Biochemist: The target is a PTS sugar transporter from Brevibacterium, possibly just one domain of it: MDKAEQIVAGLGGADNIEDIEACITRLRVEITDGSQVDEAALKAAGAFGVVSQGEIVQVVVGPEADILVDDIKDLLP

The starting binder is a nanobody of 118 residues: QVQLVESGGGLVQPGGSLRLSCVASGFTLRGSIVNWFRQAPGKEREFVAGVDLGFDIPYYADSVKGRFTVSRDDAKNTVYLQMNSLKPEDTGVYYCKRDDEEGEYELWGQGTQVTVSS

In silico complex, binder last:
């Protein structure tokens, strides 16, 4: 499973992602159900950190965040 | 008038250590994203290491993990790059880059030369 697929799975699957955008080195994700977010899976996929605040989850992925978001969006309906 | 200034570069032998400083003037680094890049002659700048100062999360390129450490001193408005176990392939001009939290403003330093050679 590639990195984009691993990130989507760690965020609870494509149906759990309302919106996603990159900002510098962060993924800013609007989540439907926060209990489906698996921080350990995100870190195993290469995330350097995860910060959750309500239905917003921010995943620090490093300087290629823009490219990663493009790959993730290809996996979303 | 805003700027970033790198310092601490120099000539060291393989296995040596250097600590680079990235000092900001005219604005606060707090909450910013600060990344270190390096560039060898004839090559593109490559990412080395960085820190999300808002979340306090450091991150590293695979080639430097375990050898380099990023740290901060908010009172001095400074981010450091501690480079240990230096190799000839670490040679290059090291630049710090700051982005604000919203990604609207970026700023580069002038660079500091690091040379690892016998």
């Amino acid at each position: 499973m590639d990195k984009a697929e691993q990130i989507v799975a760690g965020l609870g699957g494509a149906d759990n992602i309302e919106d996603i955008e990159a900002c510098i080195t962060r993924l800013r994700v609007e989540i439907t159900d926060g209990s489906q977010v698996d921080e350990a899976a995100l870190k195993a996929a290469g995330a350097f950190g995860v910060v959750s605040q309500g239905e917003i989850v921010q995943v620090v992925v490093g300087p290629e965040a823009d490219i990663l978001v493009d790959d993730i969006k290809d996996l979303l309906p | 008038q805003v700027q970033l200034v790198e310092s601490g570069g120099g000539l060291v032998q393989p296995g040596g250590s250097l600590r680079l400083s990235c000092v900001a003037s005219g604005f606060t680094l707090r909450g910013s994203i600060v990344n270190w890049f390096r560039q060898a002659p004839g090559k593109e700048r490559e990412f080395v290491a960085g820190v999300d100062l808002g979340f306090d999360i450091p991150y590293y390129a695979d080639s430097v993990k375990g050898r380099f450490t990023v740290s901060r001193d908010d009172a001095k408005n400074t981010v450091y790059l501690q480079m240990n176990s230096l190799k000839p392939e670490d040679t290059g001009v090291y630049y710090c880059k700051r982005d604000d939290e919203e990604g609207e403003y970026e700023l580069w330093g002038q660079g500091t030369q690091v040379t690892v050679s016998s």

Where do they meet?

Structural biologist: The structures and binding effects we discuss are all computed, and none is measured at the bench. Numbering runs sequentially along each chain, without an antibody scheme. The target's site comprises strand residues C23, R26, F48, G49, V50, V51, Q58 and V60, and loop residues I24, T25, G62 and P63.

Binder D52 in CDR2 and E101 in CDR3 form salt bridges with target R26. Also in CDR2, F55 rests against target R26, V51, Q58 and V60, I57 against F48, G49 and V60, and Y59 against T25, F48 and V60. Binder I33 in CDR1 and D99 in CDR3 meet target I24, while framework F47 meets target P63.

Biochemist: Let's call the best design so far the baseline, and build each mutant on it. Would D52Y/D100V be predicted to bind any differently from the starting design?

Structural biologist: Yes, far more weakly. Binder D52 gives up the charge that pairs with target R26, and D100 in CDR3, which only grazes target I24, turns hydrophobic. The mutant cannot be placed reliably, so its contacts are unknown. I suspect the loss of the salt bridge, but neither mutation is isolated.

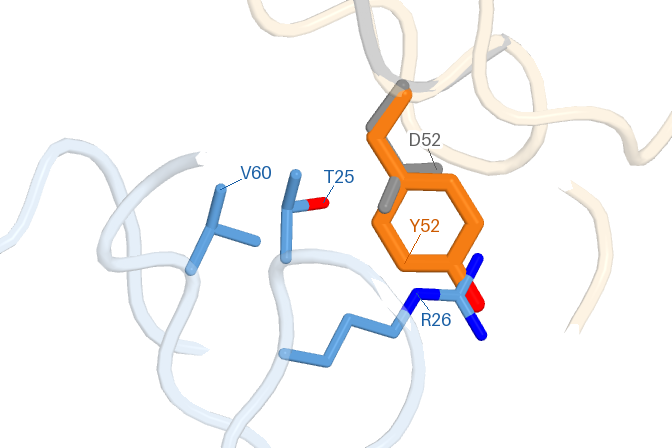
D52Y, with the mutant laid onto the earlier design's pose, showing the old side chain in gray, the new one in orange, and target T25, R26 and V60 in blue. The close-ups each come from a single predicted structure, whose polar contacts are dashed; the text counts only contacts that most of the models share.

Biochemist: Is predicted binding lost with D100V/E101D?

Structural biologist: Yes, it declines. Binder position 100 skims target I24 either way. Shortening binder E101 to aspartate keeps the charge but loses the bridge to target R26, leaving faint contact with C23 and I24. Binder Y59 gains contact with target G62, and binder K65 with target F48, without making up the difference. The acid probably needs glutamate's reach, though the mutations come together.

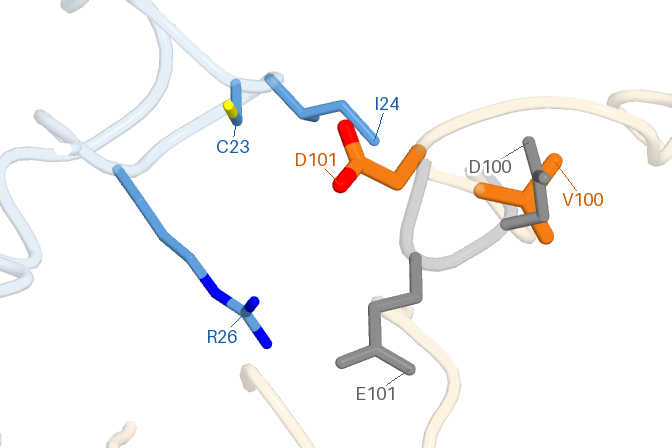
D100V/E101D with target C23, I24 and R26.

Biochemist: True or false: G31R/G54T would boost the computed affinity.

Structural biologist: True, it goes up, and this becomes the baseline. Binder position 31 in CDR1 has no persistent target contact before or after, and position 54 in CDR2 stays at the fringe of target R26. The contacts don't explain the gain. Replacing glycines might stiffen the loops, but I can't credit either mutation alone.

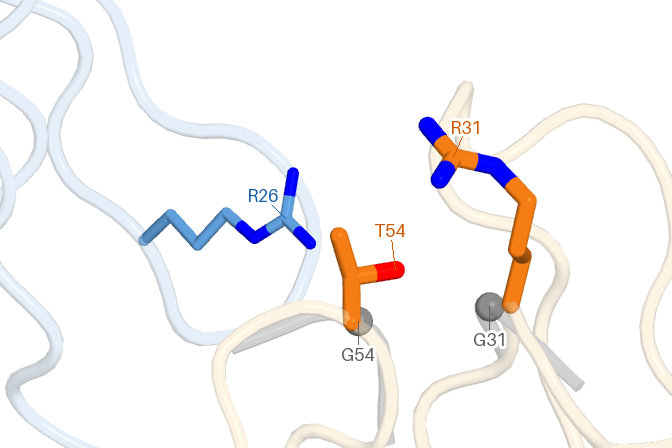
G31R/G54T with target R26.

Biochemist: Does F55L/E102D leave modelled binding unchanged?

Structural biologist: No, it goes down sharply. In this baseline, binder F55 lies against target R26, V51 and Q58. Leucine keeps R26 and V51 but lets go of Q58. Binder position 102 in CDR3 only brushes target C23 with either acid. The visible change is therefore at 55, although this pair can't establish the cause.

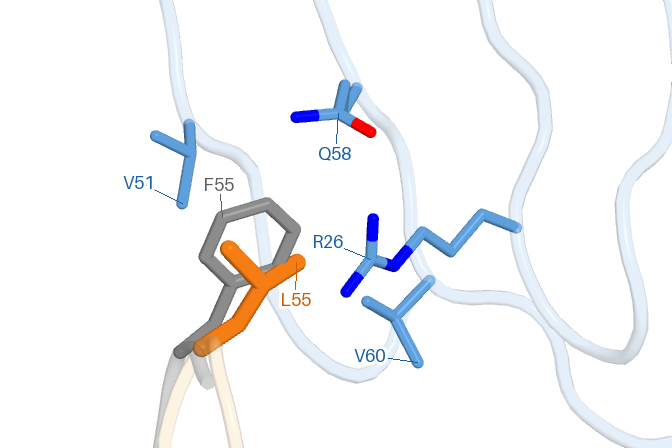
F55L with target R26, V51, Q58 and V60.

Biochemist: After T54Q, is the nanobody expected to bind more or less avidly?

Structural biologist: Less avidly, it seems. Binder T54 hardly reaches target R26, whereas the longer glutamine hydrogen-bonds to it. Meanwhile, binder E101 loses both its packing and its salt bridge with that arginine. My inference is that a neutral hydrogen bond is poor compensation for a charged pair. A new contact has to be weighed against whatever disappears with it.

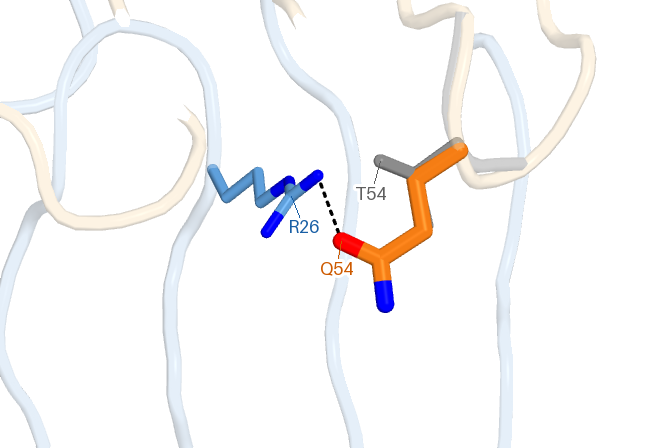
T54Q beside target R26.

Biochemist: Rank D52E/Y59L against the baseline: which is predicted to bind more strongly?

Structural biologist: The baseline, by a wide margin. There, binder D52 pairs with target R26, and binder Y59 covers target T25, F48 and V60. The mutant has no trustworthy binding geometry to compare. Glutamate keeps the charge, but its extra methylene could misplace it, and leucine removes an aromatic ring. This mutant alone can't tell those explanations apart.

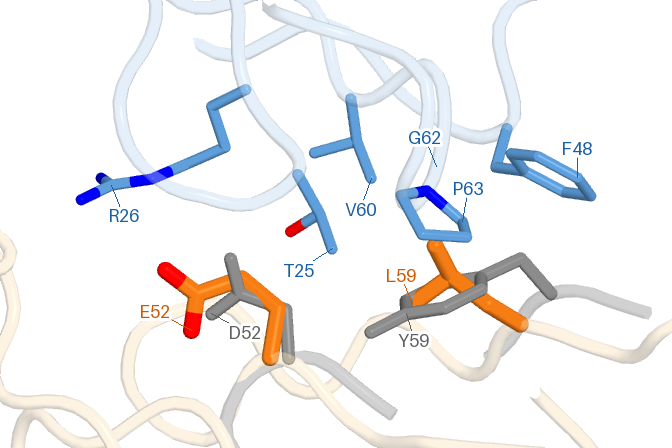
D52E/Y59L with target T25, R26, F48, V60, G62 and P63.

Biochemist: Would D99Q make any difference to predicted binding?

Structural biologist: Yes, it weakens it. Both the aspartate and the glutamine sit against target I24, and binder Y59 even picks up target P63. Those contacts don't account for the decline. The short acid may help shape CDR3 or contribute useful charge, but that is conjecture.

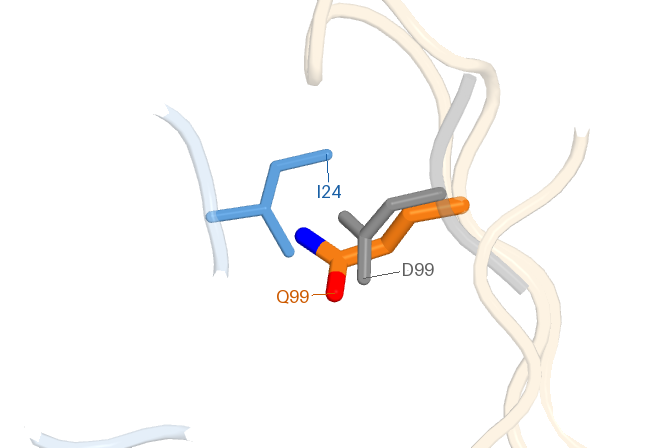
D99Q beside target I24.

Biochemist: Does T54S/F55L cost any binding in the model?

Structural biologist: Yes, modelled binding declines. Serine at binder position 54 lacks threonine's methyl group and has the same marginal contact with target R26. Leucine at 55 again holds target R26 and V51 while losing Q58. That repeated loss casts suspicion on the leucine, though it still has a companion mutation.

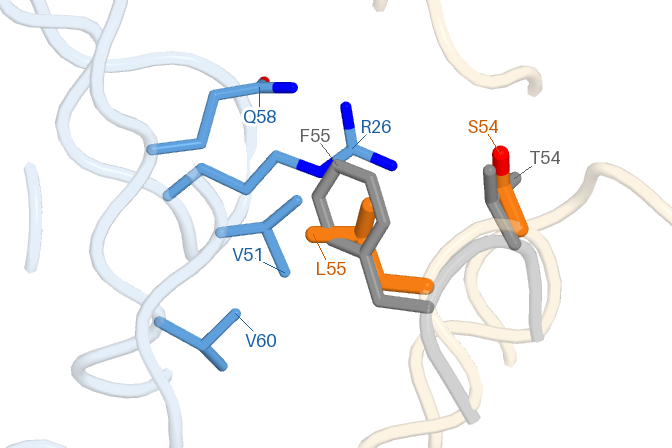
T54S/F55L with target R26, V51, Q58 and V60.

Biochemist: True or false: F55L/P58L would raise the predicted affinity.

Structural biologist: False; it goes down. Binder position 58 in CDR2 only grazes target F48, as proline or as leucine, so the new side chain adds no substantial packing. Binder L55 once more misses target Q58, which phenylalanine reaches.

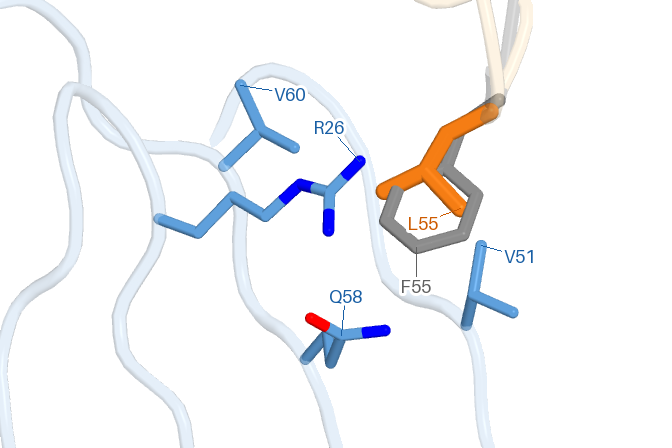
F55L, from the F55L/P58L mutant, with target R26, V51, Q58 and V60.

Biochemist: Does F55L by itself leave computed binding unchanged?

Structural biologist: No, it falls steeply. Contact with target R26 and V51 survives and contact with Q58 goes, now with no other mutation to blame. A flat aromatic ring can lie along arginine and glutamine side chains while also meeting a valine. Leucine is hydrophobic too, but smaller and branched, and probably can't span that surface.

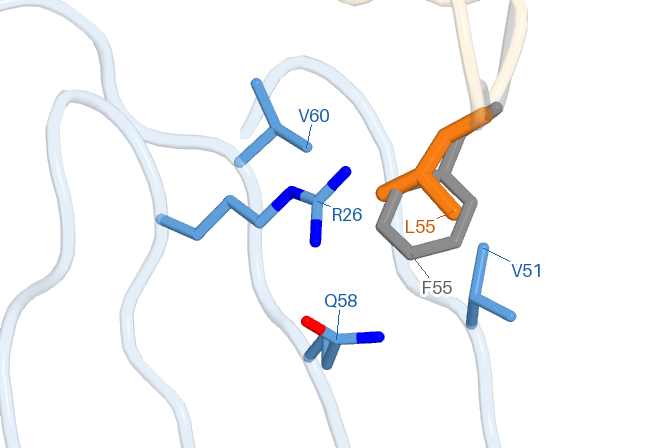
F55L alone, with target R26, V51, Q58 and V60.

Biochemist: After P58Y, does the modelled nanobody bind more or less avidly?

Structural biologist: More avidly, it seems, so P58Y joins G31R/G54T in the baseline. Tyrosine makes only glancing contact with target F48, just as proline does, so direct packing offers no explanation. The effect may run through the conformation of CDR2, since this residue sits between binder I57 and Y59, which both lie on the target.

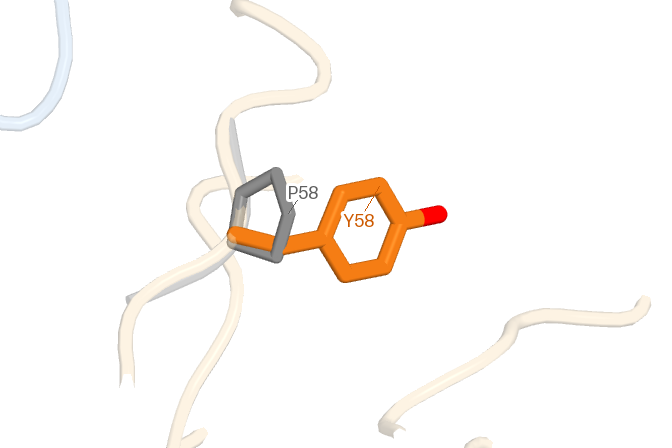
P58Y, with no target residue close enough to be drawn.

Biochemist: Rank F55L on this new background against the baseline: which has the stronger predicted binding?

Structural biologist: The baseline does. Binder F55 spans target R26, V51 and Q58, and leucine again drops Q58. The preference for the ring thus holds with either proline or tyrosine at binder position 58.

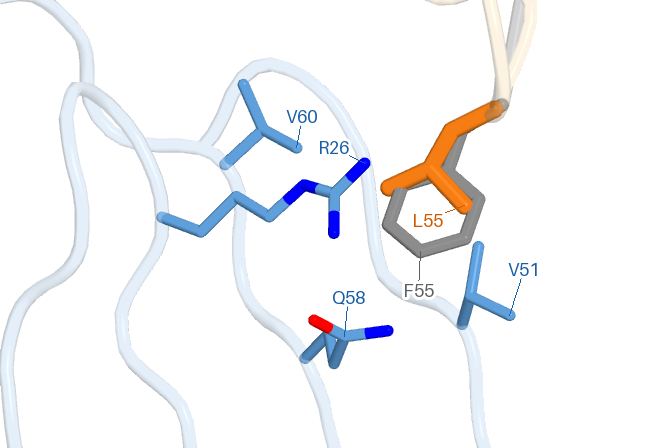
F55L in the binder carrying Y58, with target R26, V51, Q58 and V60.

Biochemist: Would E101D alone be expected to bind any differently from the baseline?

Structural biologist: Yes, more weakly. Binder E101 lies against target R26 and forms a salt bridge with it, while aspartate only skims target C23 and R26. This isolates what D100V/E101D suggests. The charge is the same, but a side chain one methylene shorter apparently can't deliver it to the arginine.

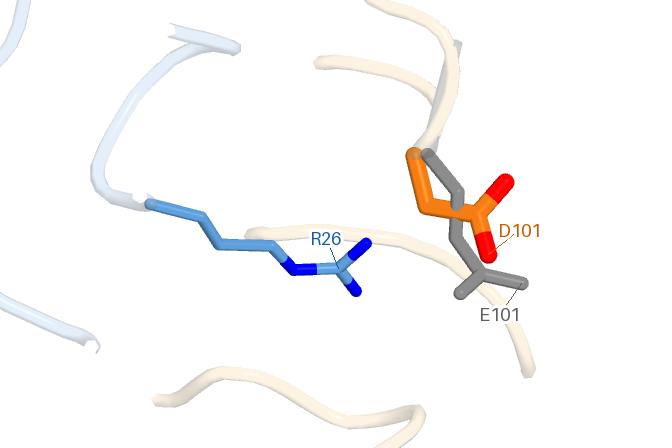
E101D beside target R26.

Biochemist: Is computed binding lost with T54N/I57L?

Structural biologist: Yes, it declines a great deal. Binder N54, like threonine, stays peripheral to target R26. Leucine at binder position 57 keeps target G49 and V60 but loses F48, and binder E101 loses its packing and bridge with target R26. Moving the side chain's branch point may spoil the hydrophobic fit, but I can't divide the damage between the mutations.

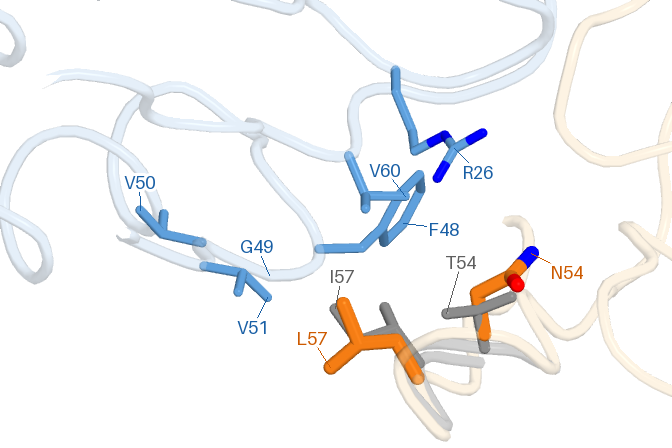
T54N/I57L with target R26, F48, G49, V50, V51 and V60.

Biochemist: True or false: Y58F/E102W would boost the modelled affinity.

Structural biologist: False; it drops a long way. Binder position 58 still only brushes target F48, and 102 still only brushes target C23. The visible loss is at binder E101, which no longer lies against target R26 or pairs with its charge. A bulky tryptophan next door could shift CDR3, although removing the hydroxyl at 58 may also matter.

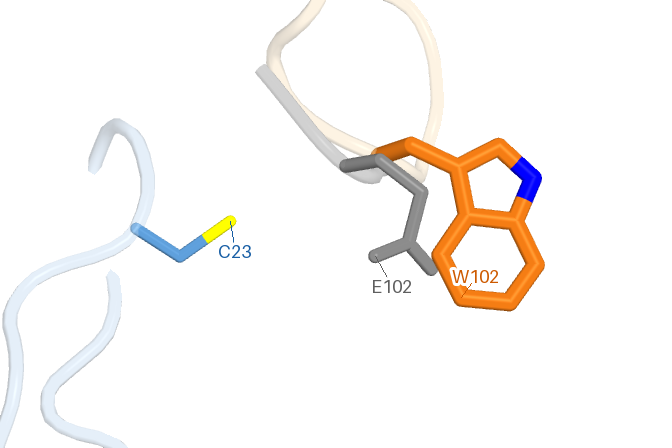
E102W beside target C23.

Biochemist: Does Y59L leave predicted binding unchanged?

Structural biologist: No, it goes up, and Y59L is carried into the baseline. Leucine meets target T25, F48 and V60, the same residues as tyrosine. That largely nonpolar patch may suit a compact aliphatic side chain better, though the contacts alone don't show why. This also points to D52E as the likelier problem in D52E/Y59L, with the caveat that that mutant lacks P58Y.

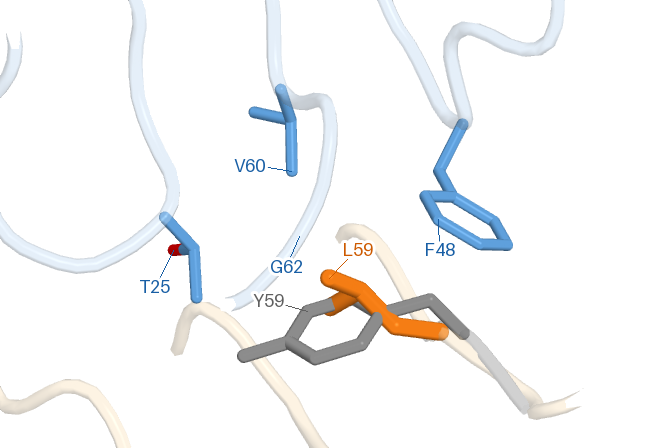
Y59L with target T25, F48, V60 and G62.

Biochemist: After T54Y/E101Q, is binding predicted to be more or less avid?

Structural biologist: Much less avid, it seems. Binder Y54 loses even threonine's light contact with target R26. Binder Q101 hydrogen-bonds to that arginine, including through a backbone interaction, but cannot form a salt bridge, and binder F55 loses target Q58. Elsewhere, binder F37 gains contact with target P63, and binder E102 bridges to target R28. Those gains don't compensate, which fits a need for charge at 101 without separating it from the effect of tyrosine.

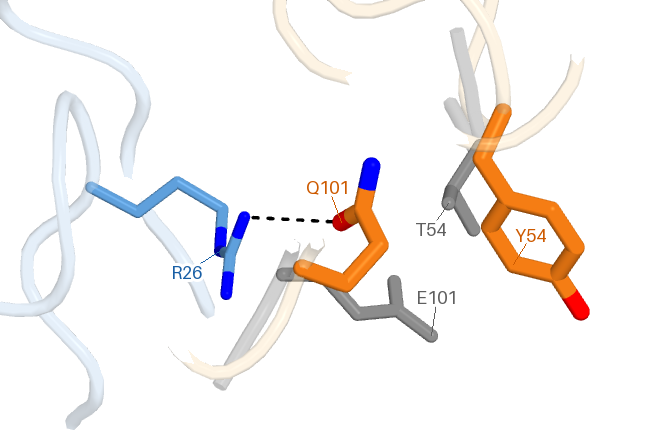
T54Y/E101Q with target R26.

Biochemist: Rank I57F against the baseline: which is computed to bind more strongly?

Structural biologist: The baseline, by far. Binder I57 sits on target F48, G49 and V60. Phenylalanine keeps G49 and V60 and reaches V50 and V51, but leaves F48, and the bridge from binder E101 to target R26 disappears. T54N/I57L shows those same losses, so isoleucine's shape may help seat the nanobody in a way that lets the bridge form.

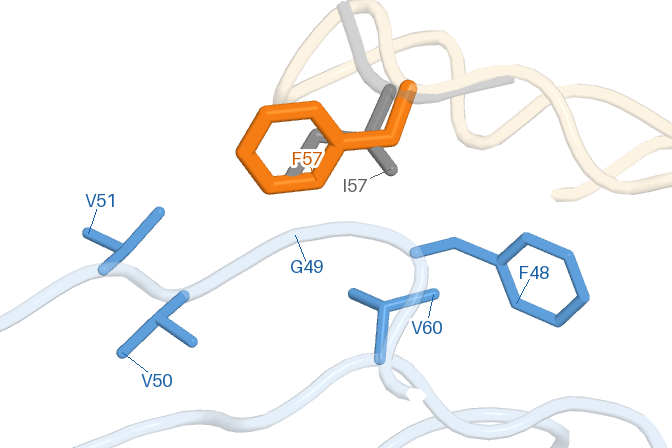
I57F with target F48, G49, V50, V51 and V60.

Biochemist: Which design comes out best overall?

Structural biologist: The one carrying G31R/G54T/P58Y/Y59L, which is predicted to bind far better than the start and has a confidently modelled interface: QVQLVESGGGLVQPGGSLRLSCVASGFTLRRSIVNWFRQAPGKEREFVAGVDLTFDIYLYADSVKGRFTVSRDDAKNTVYLQMNSLKPEDTGVYYCKRDDEEGEYELWGQGTQVTVSS

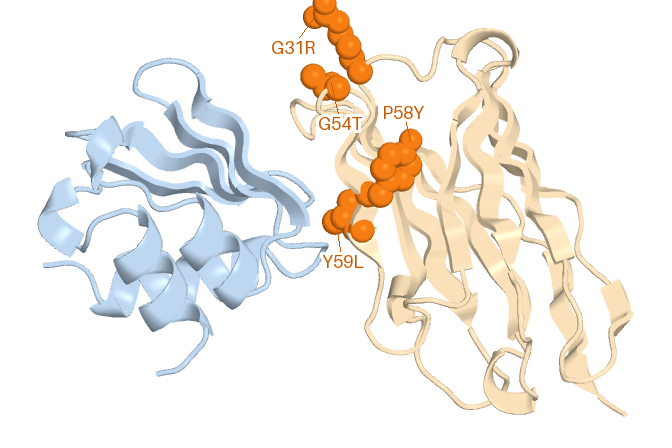
The whole final complex, with the target pale blue, the binder pale orange, and side chains that differ from the start as orange spheres.

Biochemist: So what does this target want from a binder?

Structural biologist: The predictions favor acids of particular lengths around target R26: glutamate at binder position 101 and, on less direct evidence, aspartate at 52. They favor an aromatic F55 across target R26, V51 and Q58, a beta-branched I57 on target F48, G49 and V60, and an aliphatic L59 on target T25, F48 and V60. Binder D99 is preferred to glutamine against target I24. Binder I33 and F47 complete the interface at target I24 and P63, though neither is varied here. Away from the main contacts, the binder does better with Y58 and with R31 and T54 together, for reasons that remain unclear.

The predictions argue against leucine at binder position 55, phenylalanine at 57, glutamine at 54 and a shorter acid at 101. More broadly, they disfavor changes that cost binder E101 its salt bridge to target R26, even when new hydrogen bonds or extra packing appear in exchange.